Biochemist: The target is a MalT-like TPR region domain-containing protein from Eubacteriales: MIHGMEVDYYKKLFQTIGNIIELIEKDDIPKYLLFLENAFPYMDNYNYHKGMNGIIQELKCLLKTKSIGNDSDRALLLDFQATLETKPEKAIKLEKDALAQIETITVDNARLVSNLHANLGGLYRMNGHPDLAREHMEKSISLLDQFNLLHINDSIPQIANYAMFLTEQQKPERGISELQKLSGIIKEYHSDHCLDYAKVQETLGTIYLMTAKSSASQNTF

The starting minibinder has 63 residues: MRRRSLFDWFDDDDDDDEDEEVLMMIKHIIDFLKENFPDSPEINELIDELIEIYDEFKELKRR

Structure prediction before any mutation:
Amino acid sequence: MIHGMEVDYYKKLFQTIGNIIELIEKDDIPKYLLFLENAFPYMDNYNYHKGMNGIIQELKCLLKTKSIGNDSDRALLLDFQATLETKPEKAIKLEKDALAQIETITVDNARLVSNLHANLGGLYRMNGHPDLAREHMEKSISLLDQFNLLHINDSIPQIANYAMFLTEQQKPERGISELQKLSGIIKEYHSDHCLDYAKVQETLGTIYLMTAKSSASQNTF
Amino acid sequence: MRRRSLFDWFDDDDDDDEDEEVLMMIKHIIDFLKENFPDSPEINELIDELIEIYDEFKELKRR
């Protein structure tokens, strides 16, 4: 009974989001895309993919017919398409094509470019290319650092994923260092925040357990 | 944009964390809409719907 009410709640939520999307004036492409960037991760997380596909097709049409679509708008569209792509090789191509849209990295697009690199890092990790995965994960974090963006919410999953990847490669020290730095930043910018800080501490705890397990295995001989 | 499948270590299936993420998402969307579409009566009505959904989800968790 209570669980069934939660399912109806999610349906109502995504119907309302769909109604908002229908009402947003598409003449202001930057505001429309910013809304989609904030909404799509949650729509994907809860498997609202049919709605996302419809939105992507509409966006393709809008960008074709508008003279105001810039390199970031085209890159973001390709990133949305990559998110829905089930074949890793095709998703990698879409993310690389998205990066190729960006002529110059600026303060206005650094968050986007960092996210594109983070996605490529994860895709290369899943596709068995650890050197490329590390290169892109490090680039994503470097861009956040370079543009003084380590305090934004995006940094937490990017640095956590990098640290977990490095631990998987049996070189956890850099990842632990980056997470500890991030902990300090979260405390400074979110004086009473618990959830994001807890997620960073959970990731650190997981890495310590993985590292202790590996050390115990080496000591068993 | 964050892909869930690429961040699986961070996006653990803890139900309490997911419920809090949904509430944070709703608040984030409400704040975004108020900031970027302050003069739209139609969007303000949908903001009111989001607030109702937010309150309903919180009440459901309390039970």

Where does it sit?

Structural biologist: Its two helices lie against target helices bearing Leu13, Ile20, Phe35 and Tyr42, while its N-terminal loop reaches toward target Pro157 and Asn161. All structures and outcomes here are computed, not measured.

Biochemist: Binder Leu50, in helix 2, rests against target Thr16 and Ile20. Would Leu50Tyr bind weaker than the start, or stronger?

Structural biologist: Weaker, the prediction says. Tyrosine cannot be placed reliably, but its ring may be too bulky here. The start remains the running best.

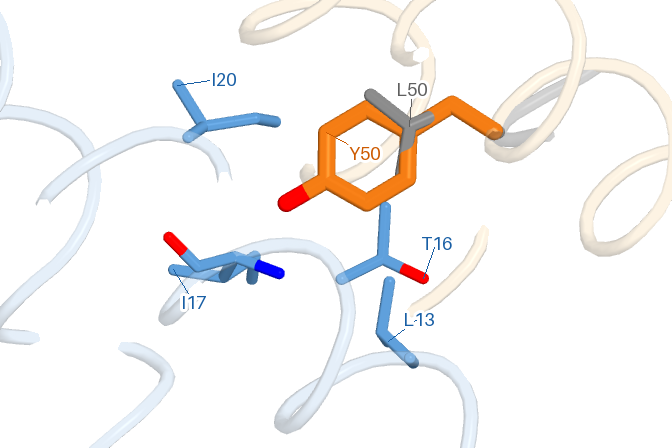
Leu50Tyr overlaid on the earlier pose near target Thr16 and Ile20, with the old side chain gray, the new orange and target residues blue. Dashes in these pictures mark polar contacts in a single prediction; some don't hold up in repeat predictions, and the text doesn't count them.

Biochemist: Ile43, in helix 2, grazes target Leu23. Should Ile43Met bind worse?

Structural biologist: No, it is predicted to bind better. Methionine contacts target Ile20 and Leu23, probably because its longer chain reaches this hydrophobic patch. This becomes the running best.

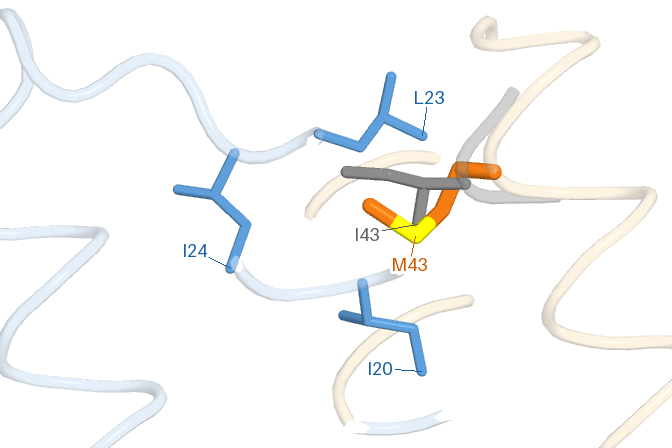
Ile43Met beside target Ile20, Leu23 and Ile24.

Biochemist: In the binder's loop, Arg2 lies near target Arg111, and Arg4 touches target Asn45 near Lys199. How does Arg2Lys + Arg4Ser change affinity?

Structural biologist: Predicted affinity is unchanged. Lys2 meets target Pro41 and Ser4 hydrogen-bonds to target Asn119, but a salt bridge lost elsewhere may offset this. Neither is kept.

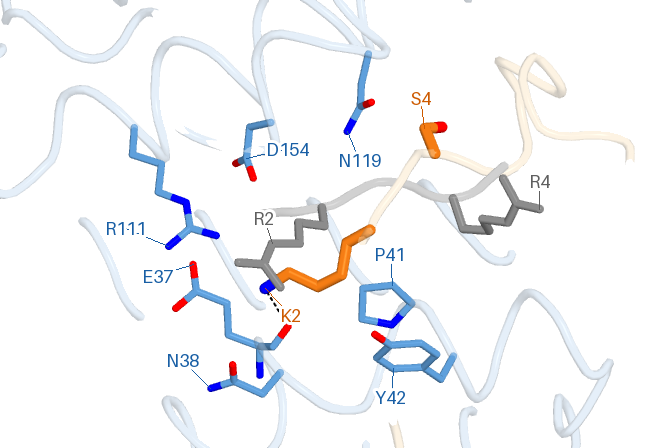
Arg2Lys + Arg4Ser with target Pro41, Arg111 and Asn119.

Biochemist: Loop residue Arg3 forms salt bridges with target Asp79 and Glu95. Does Arg3Glu + Leu50Tyr weaken or strengthen binding?

Structural biologist: It greatly weakens predicted binding and is dropped. Neither side chain has a dependable position. Glutamate facing acidic residues plausibly adds repulsion to the tyrosine's cost.

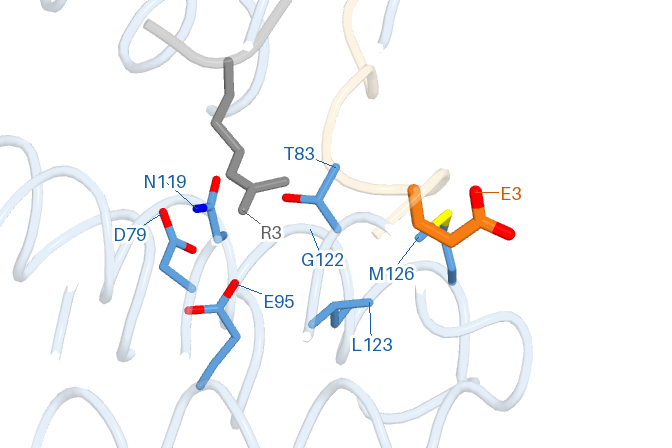
Arg3Glu overlaid on the earlier pose near target Asp79 and Glu95.

Biochemist: Loop residue Asp11 has no lasting contact, while His28, in helix 1, hydrogen-bonds to target Asn38. Does binding rise after Asp11Asn + His28Arg?

Structural biologist: Yes, predicted binding rises, and both carry forward. Arg28 keeps that bond and Asn11 stays free, so their contacts don't explain the gain.

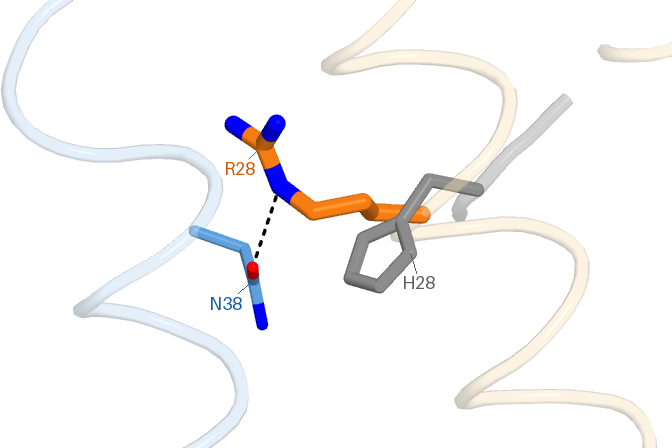
His28Arg beside target Asn38.

Biochemist: Arg28 bonds to target Asn38, and nearby Leu33 touches target Ile20 and Phe35. Is Arg28His + Leu33Glu stronger, weaker or no change?

Structural biologist: No change is predicted, so neither stays. Histidine retains the bond, while glutamate makes no stable contact, suggesting that Leu33's packing is dispensable.

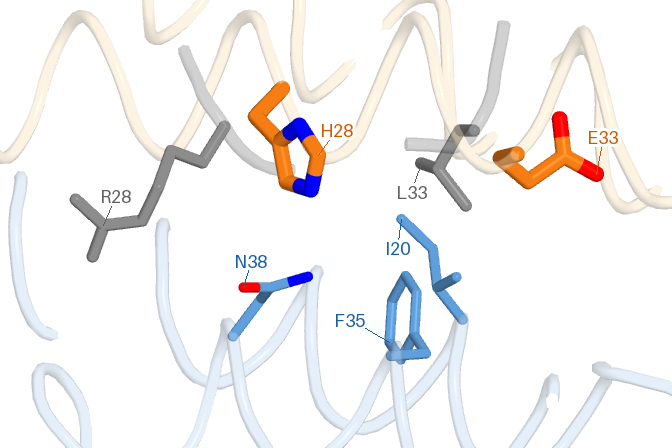
Arg28His + Leu33Glu with target Ile20, Phe35 and Asn38.

Biochemist: The loop's Trp9 lies across target Ile156, Pro157, Ala160 and Lys199. Would Trp9Pro bind weaker or stronger?

Structural biologist: Probably neither; the predictions are roughly equal. Proline loses those contacts and the pose shifts, perhaps compensating. Trp9 stays.

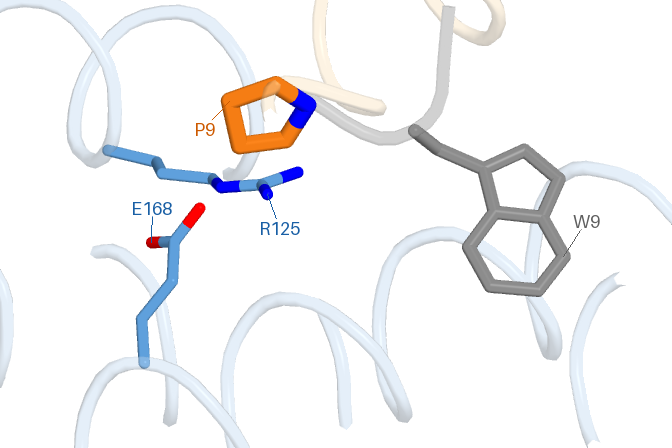
Trp9Pro near target Arg125 and Glu168, with the old binder overlaid on the new pose.

Biochemist: In helix 1, Asp19 hydrogen-bonds to target Tyr10 near Glu6, and Glu21 brushes target Tyr42. Should Asp19Tyr + Glu21Leu bind worse?

Structural biologist: No, better binding is expected, making this the running best. In a shifted pose, Tyr19 hydrogen-bonds to target Glu6 and Leu21 leans on target Tyr42. Reduced repulsion and added hydrophobic contact could each contribute.

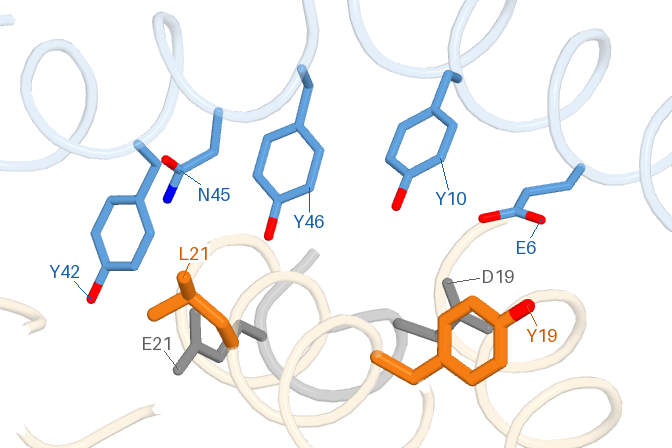
Asp19Tyr + Glu21Leu with target Glu6, Tyr10 and Tyr42.

Biochemist: Glu20, in helix 1, pairs with target Lys199; Ile53, in helix 2, touches target Lys12 and Leu13. How does Glu20Trp + Ile53Glu change affinity?

Structural biologist: It lowers predicted affinity, so both are dropped. Trp20 contacts target Ile156, Leu195 and Lys199. Glu53 hydrogen-bonds to target Thr16 but leaves Leu13. Losing either the salt bridge or that hydrophobic contact might be responsible.

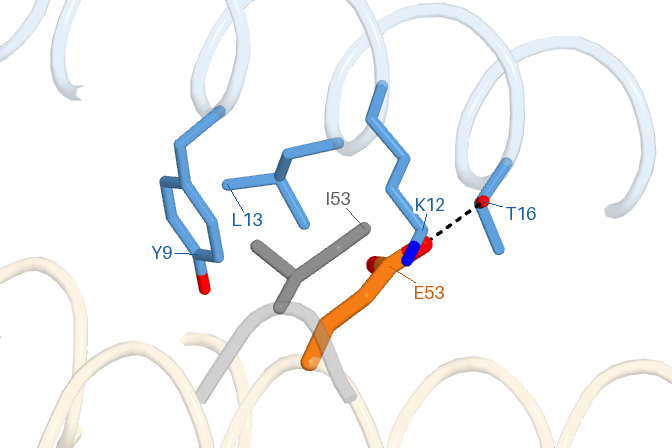
Ile53Glu among target Tyr9, Lys12, Leu13 and Thr16.

Biochemist: The loop's Phe7 meets target Pro41 and Tyr42, and Glu42, in helix 2, meets target Leu23. Does Phe7Val + Glu42Asp weaken or strengthen binding?

Structural biologist: Neither; modelled binding is steady, and the running best stands. Asp42 keeps its contact while Val7 only skims target Pro41 and Asn45. New loop contacts may compensate.

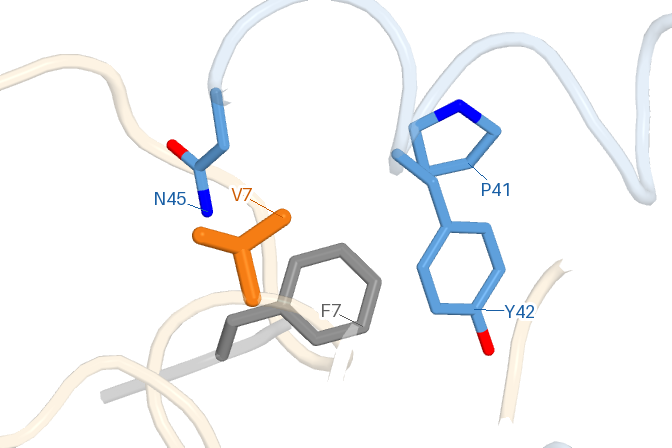
Phe7Val near target Pro41, Tyr42 and Asn45.

Biochemist: Loop residue Ser5 hydrogen-bonds to target Asn119 and, through its backbone, Asn161. Does binding rise after Ser5Gly?

Structural biologist: No, it stays flat in the prediction. Only the backbone bond survives, so the hydroxyl seems to add little. Ser5 remains.

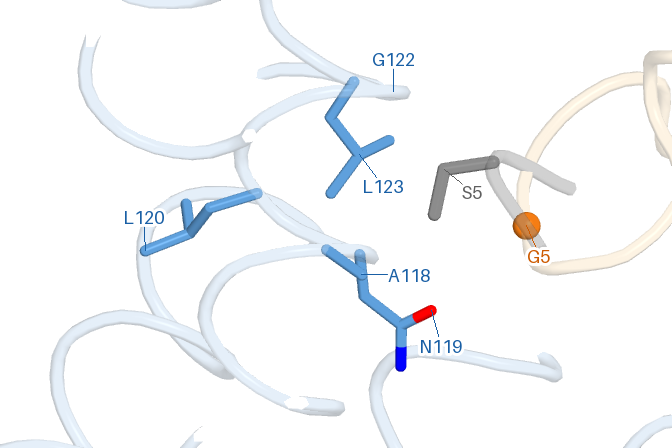
Ser5Gly near target Asn119 and Gly122.

Biochemist: In helix 1, Met25 touches target Leu13 and Tyr42, while Lys27 has no regular partner. Is Met25Leu + Lys27Glu stronger, weaker or no change?

Structural biologist: Stronger, as computed, and both carry forward. Leu25 nestles against target Ala39, Tyr42 and Met43; Glu27 reaches target Leu195, though near acidic Asp196. Better packing from either may outweigh that repulsion.

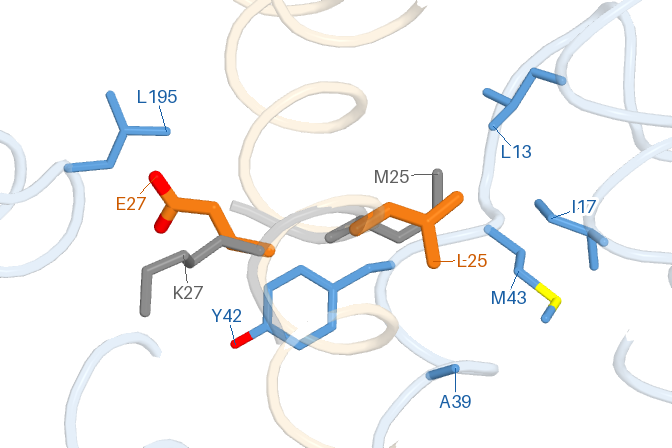
Met25Leu + Lys27Glu with target Ala39, Tyr42, Met43 and Leu195.

Biochemist: Further along, Ile29 contacts target Ile17 and Phe35, and Leu33 contacts target Ile20. Would Ile29Thr + Leu33Ile bind weaker or stronger?

Structural biologist: Much weaker, by prediction, so both are discarded. Ile33 keeps its contact, but Thr29 loses target Ile17. Since position 33 seemed tolerant earlier, I suspect the smaller, polar threonine, though no design isolates it.

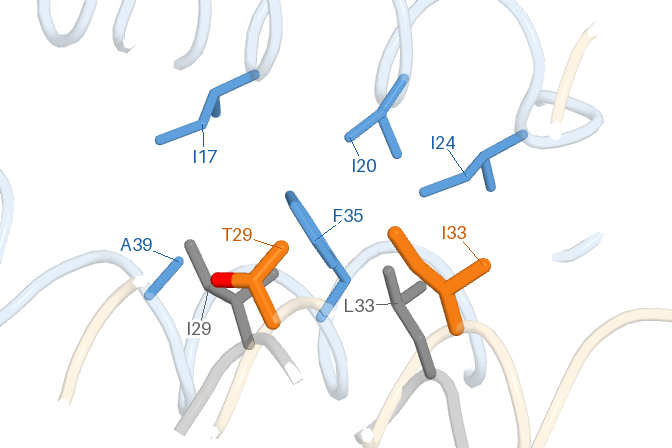
Ile29Thr + Leu33Ile with target Ile17, Ile20 and Phe35.

Biochemist: Arg28 now hydrogen-bonds to target Tyr42 and forms a salt bridge with Asp196. Asn36, ending helix 1, makes a backbone bond to target Lys31. Should Arg28Lys + Asn36Pro bind worse?

Structural biologist: Yes, far worse in the prediction, and neither is kept. All those bonds disappear, though Lys28 still touches target Tyr42. Lysine lacks arginine's reach and proline may distort the helix; either could matter.

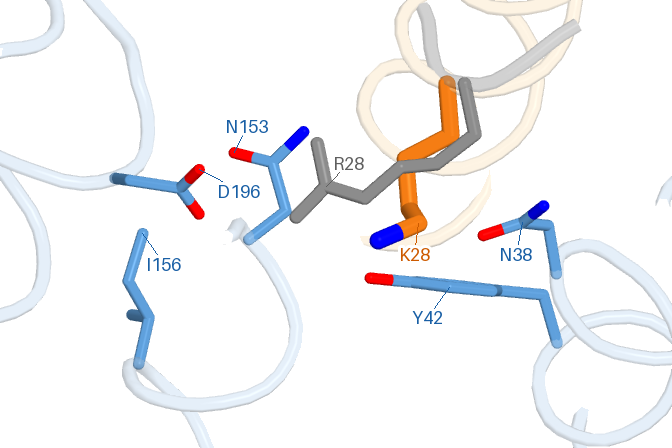
Arg28Lys with target Tyr42, Asn153 and Asp196.

Biochemist: Binder Phe7 now lies against target Ile156, Pro157, Ala160 and Lys199. How does Phe7Ile change affinity?

Structural biologist: It is expected to leave it unchanged. Isoleucine moves to target Asp44 while binder Trp9 gains contacts, suggesting an adaptable loop. Phe7 stays.

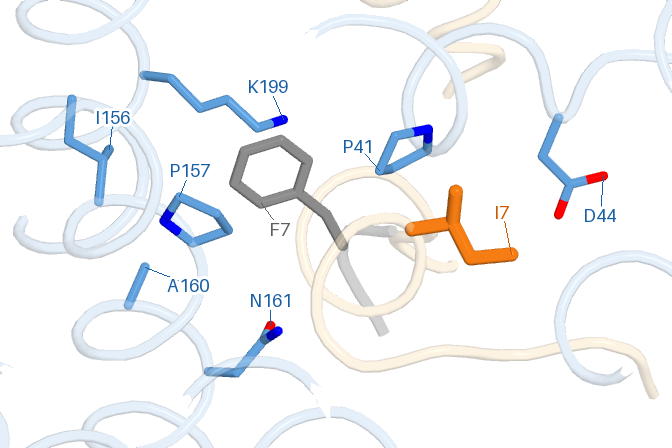
Phe7Ile with target Asp44, Ile156 and Pro157.

Biochemist: Met24, in helix 1, touches target Tyr42 and Leu195; Leu46, in helix 2, touches target Ile20. Does Met24Leu + Leu46Gln weaken or strengthen binding?

Structural biologist: Neither, as modelled, so the running best stands. Both replacements preserve those contacts, which probably explains it, and Gln46 also reaches target Thr16.

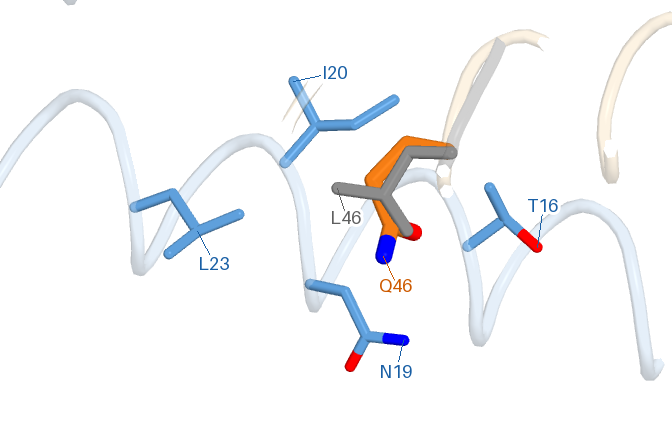
Leu46Gln beside target Thr16 and Ile20.

Biochemist: Phe7 still sits by target Pro157, and Leu50 by target Thr16 and Ile20. Does binding rise after Phe7His + Leu50Gly?

Structural biologist: No, predicted binding falls, and both are dropped. His7 meets target Tyr42 and Pro157, while Gly50 loses contact. Position 7 tolerates other replacements, so glycine, which removes packing and favors helices poorly, is the likelier cause.

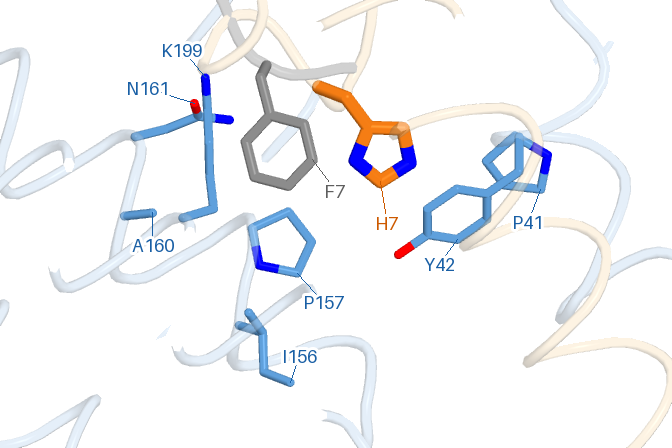
Phe7His near target Tyr42 and Pro157.

Biochemist: Which design is best overall?

Structural biologist: Asp11Asn + Asp19Tyr + Glu21Leu + Met25Leu + Lys27Glu + His28Arg + Ile43Met, predicted to bind far better than the start, with a confidently modelled interface: MRRRSLFDWFNDDDDDDEYELVLMLIERIIDFLKENFPDSPEMNELIDELIEIYDEFKELKRR

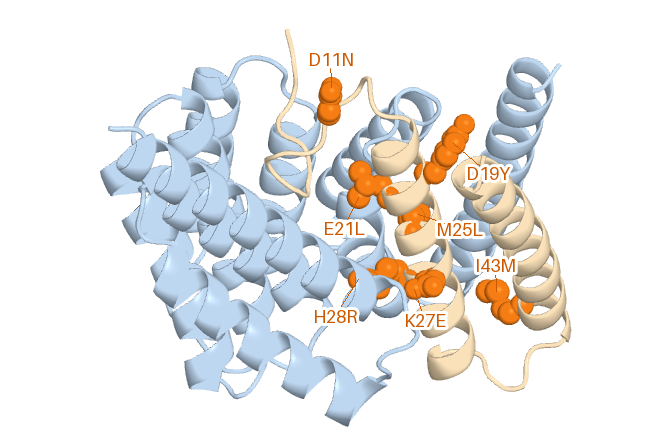
The final complex, with the target pale blue, the binder pale orange and the changed side chains as orange spheres.

Biochemist: What does this target want from a binder?

Structural biologist: The predictions favor a hydrophobic face on the binder's helices: Leu25 by target Tyr42, Ile29 by target Ile17 and Phe35, Met43 by target Leu23, Leu50 by target Ile20, and Ile53 by target Leu13. Around it, they favor complementary polar groups: Arg28 by target Asp196, Tyr19 by target Glu6, and Arg3 near the target's acidic residues. Of these, only positions 43 and 50 are tested singly.

They disfavor tyrosine at binder position 50 and, judging from paired replacements, possibly glycine there, threonine at 29, glutamate at 3 or 53, tryptophan at 20, lysine at 28 and proline at 36. Loop positions 5, 7 and 9 appear forgiving despite their contacts, so closely fitted helix packing seems the thing to protect first.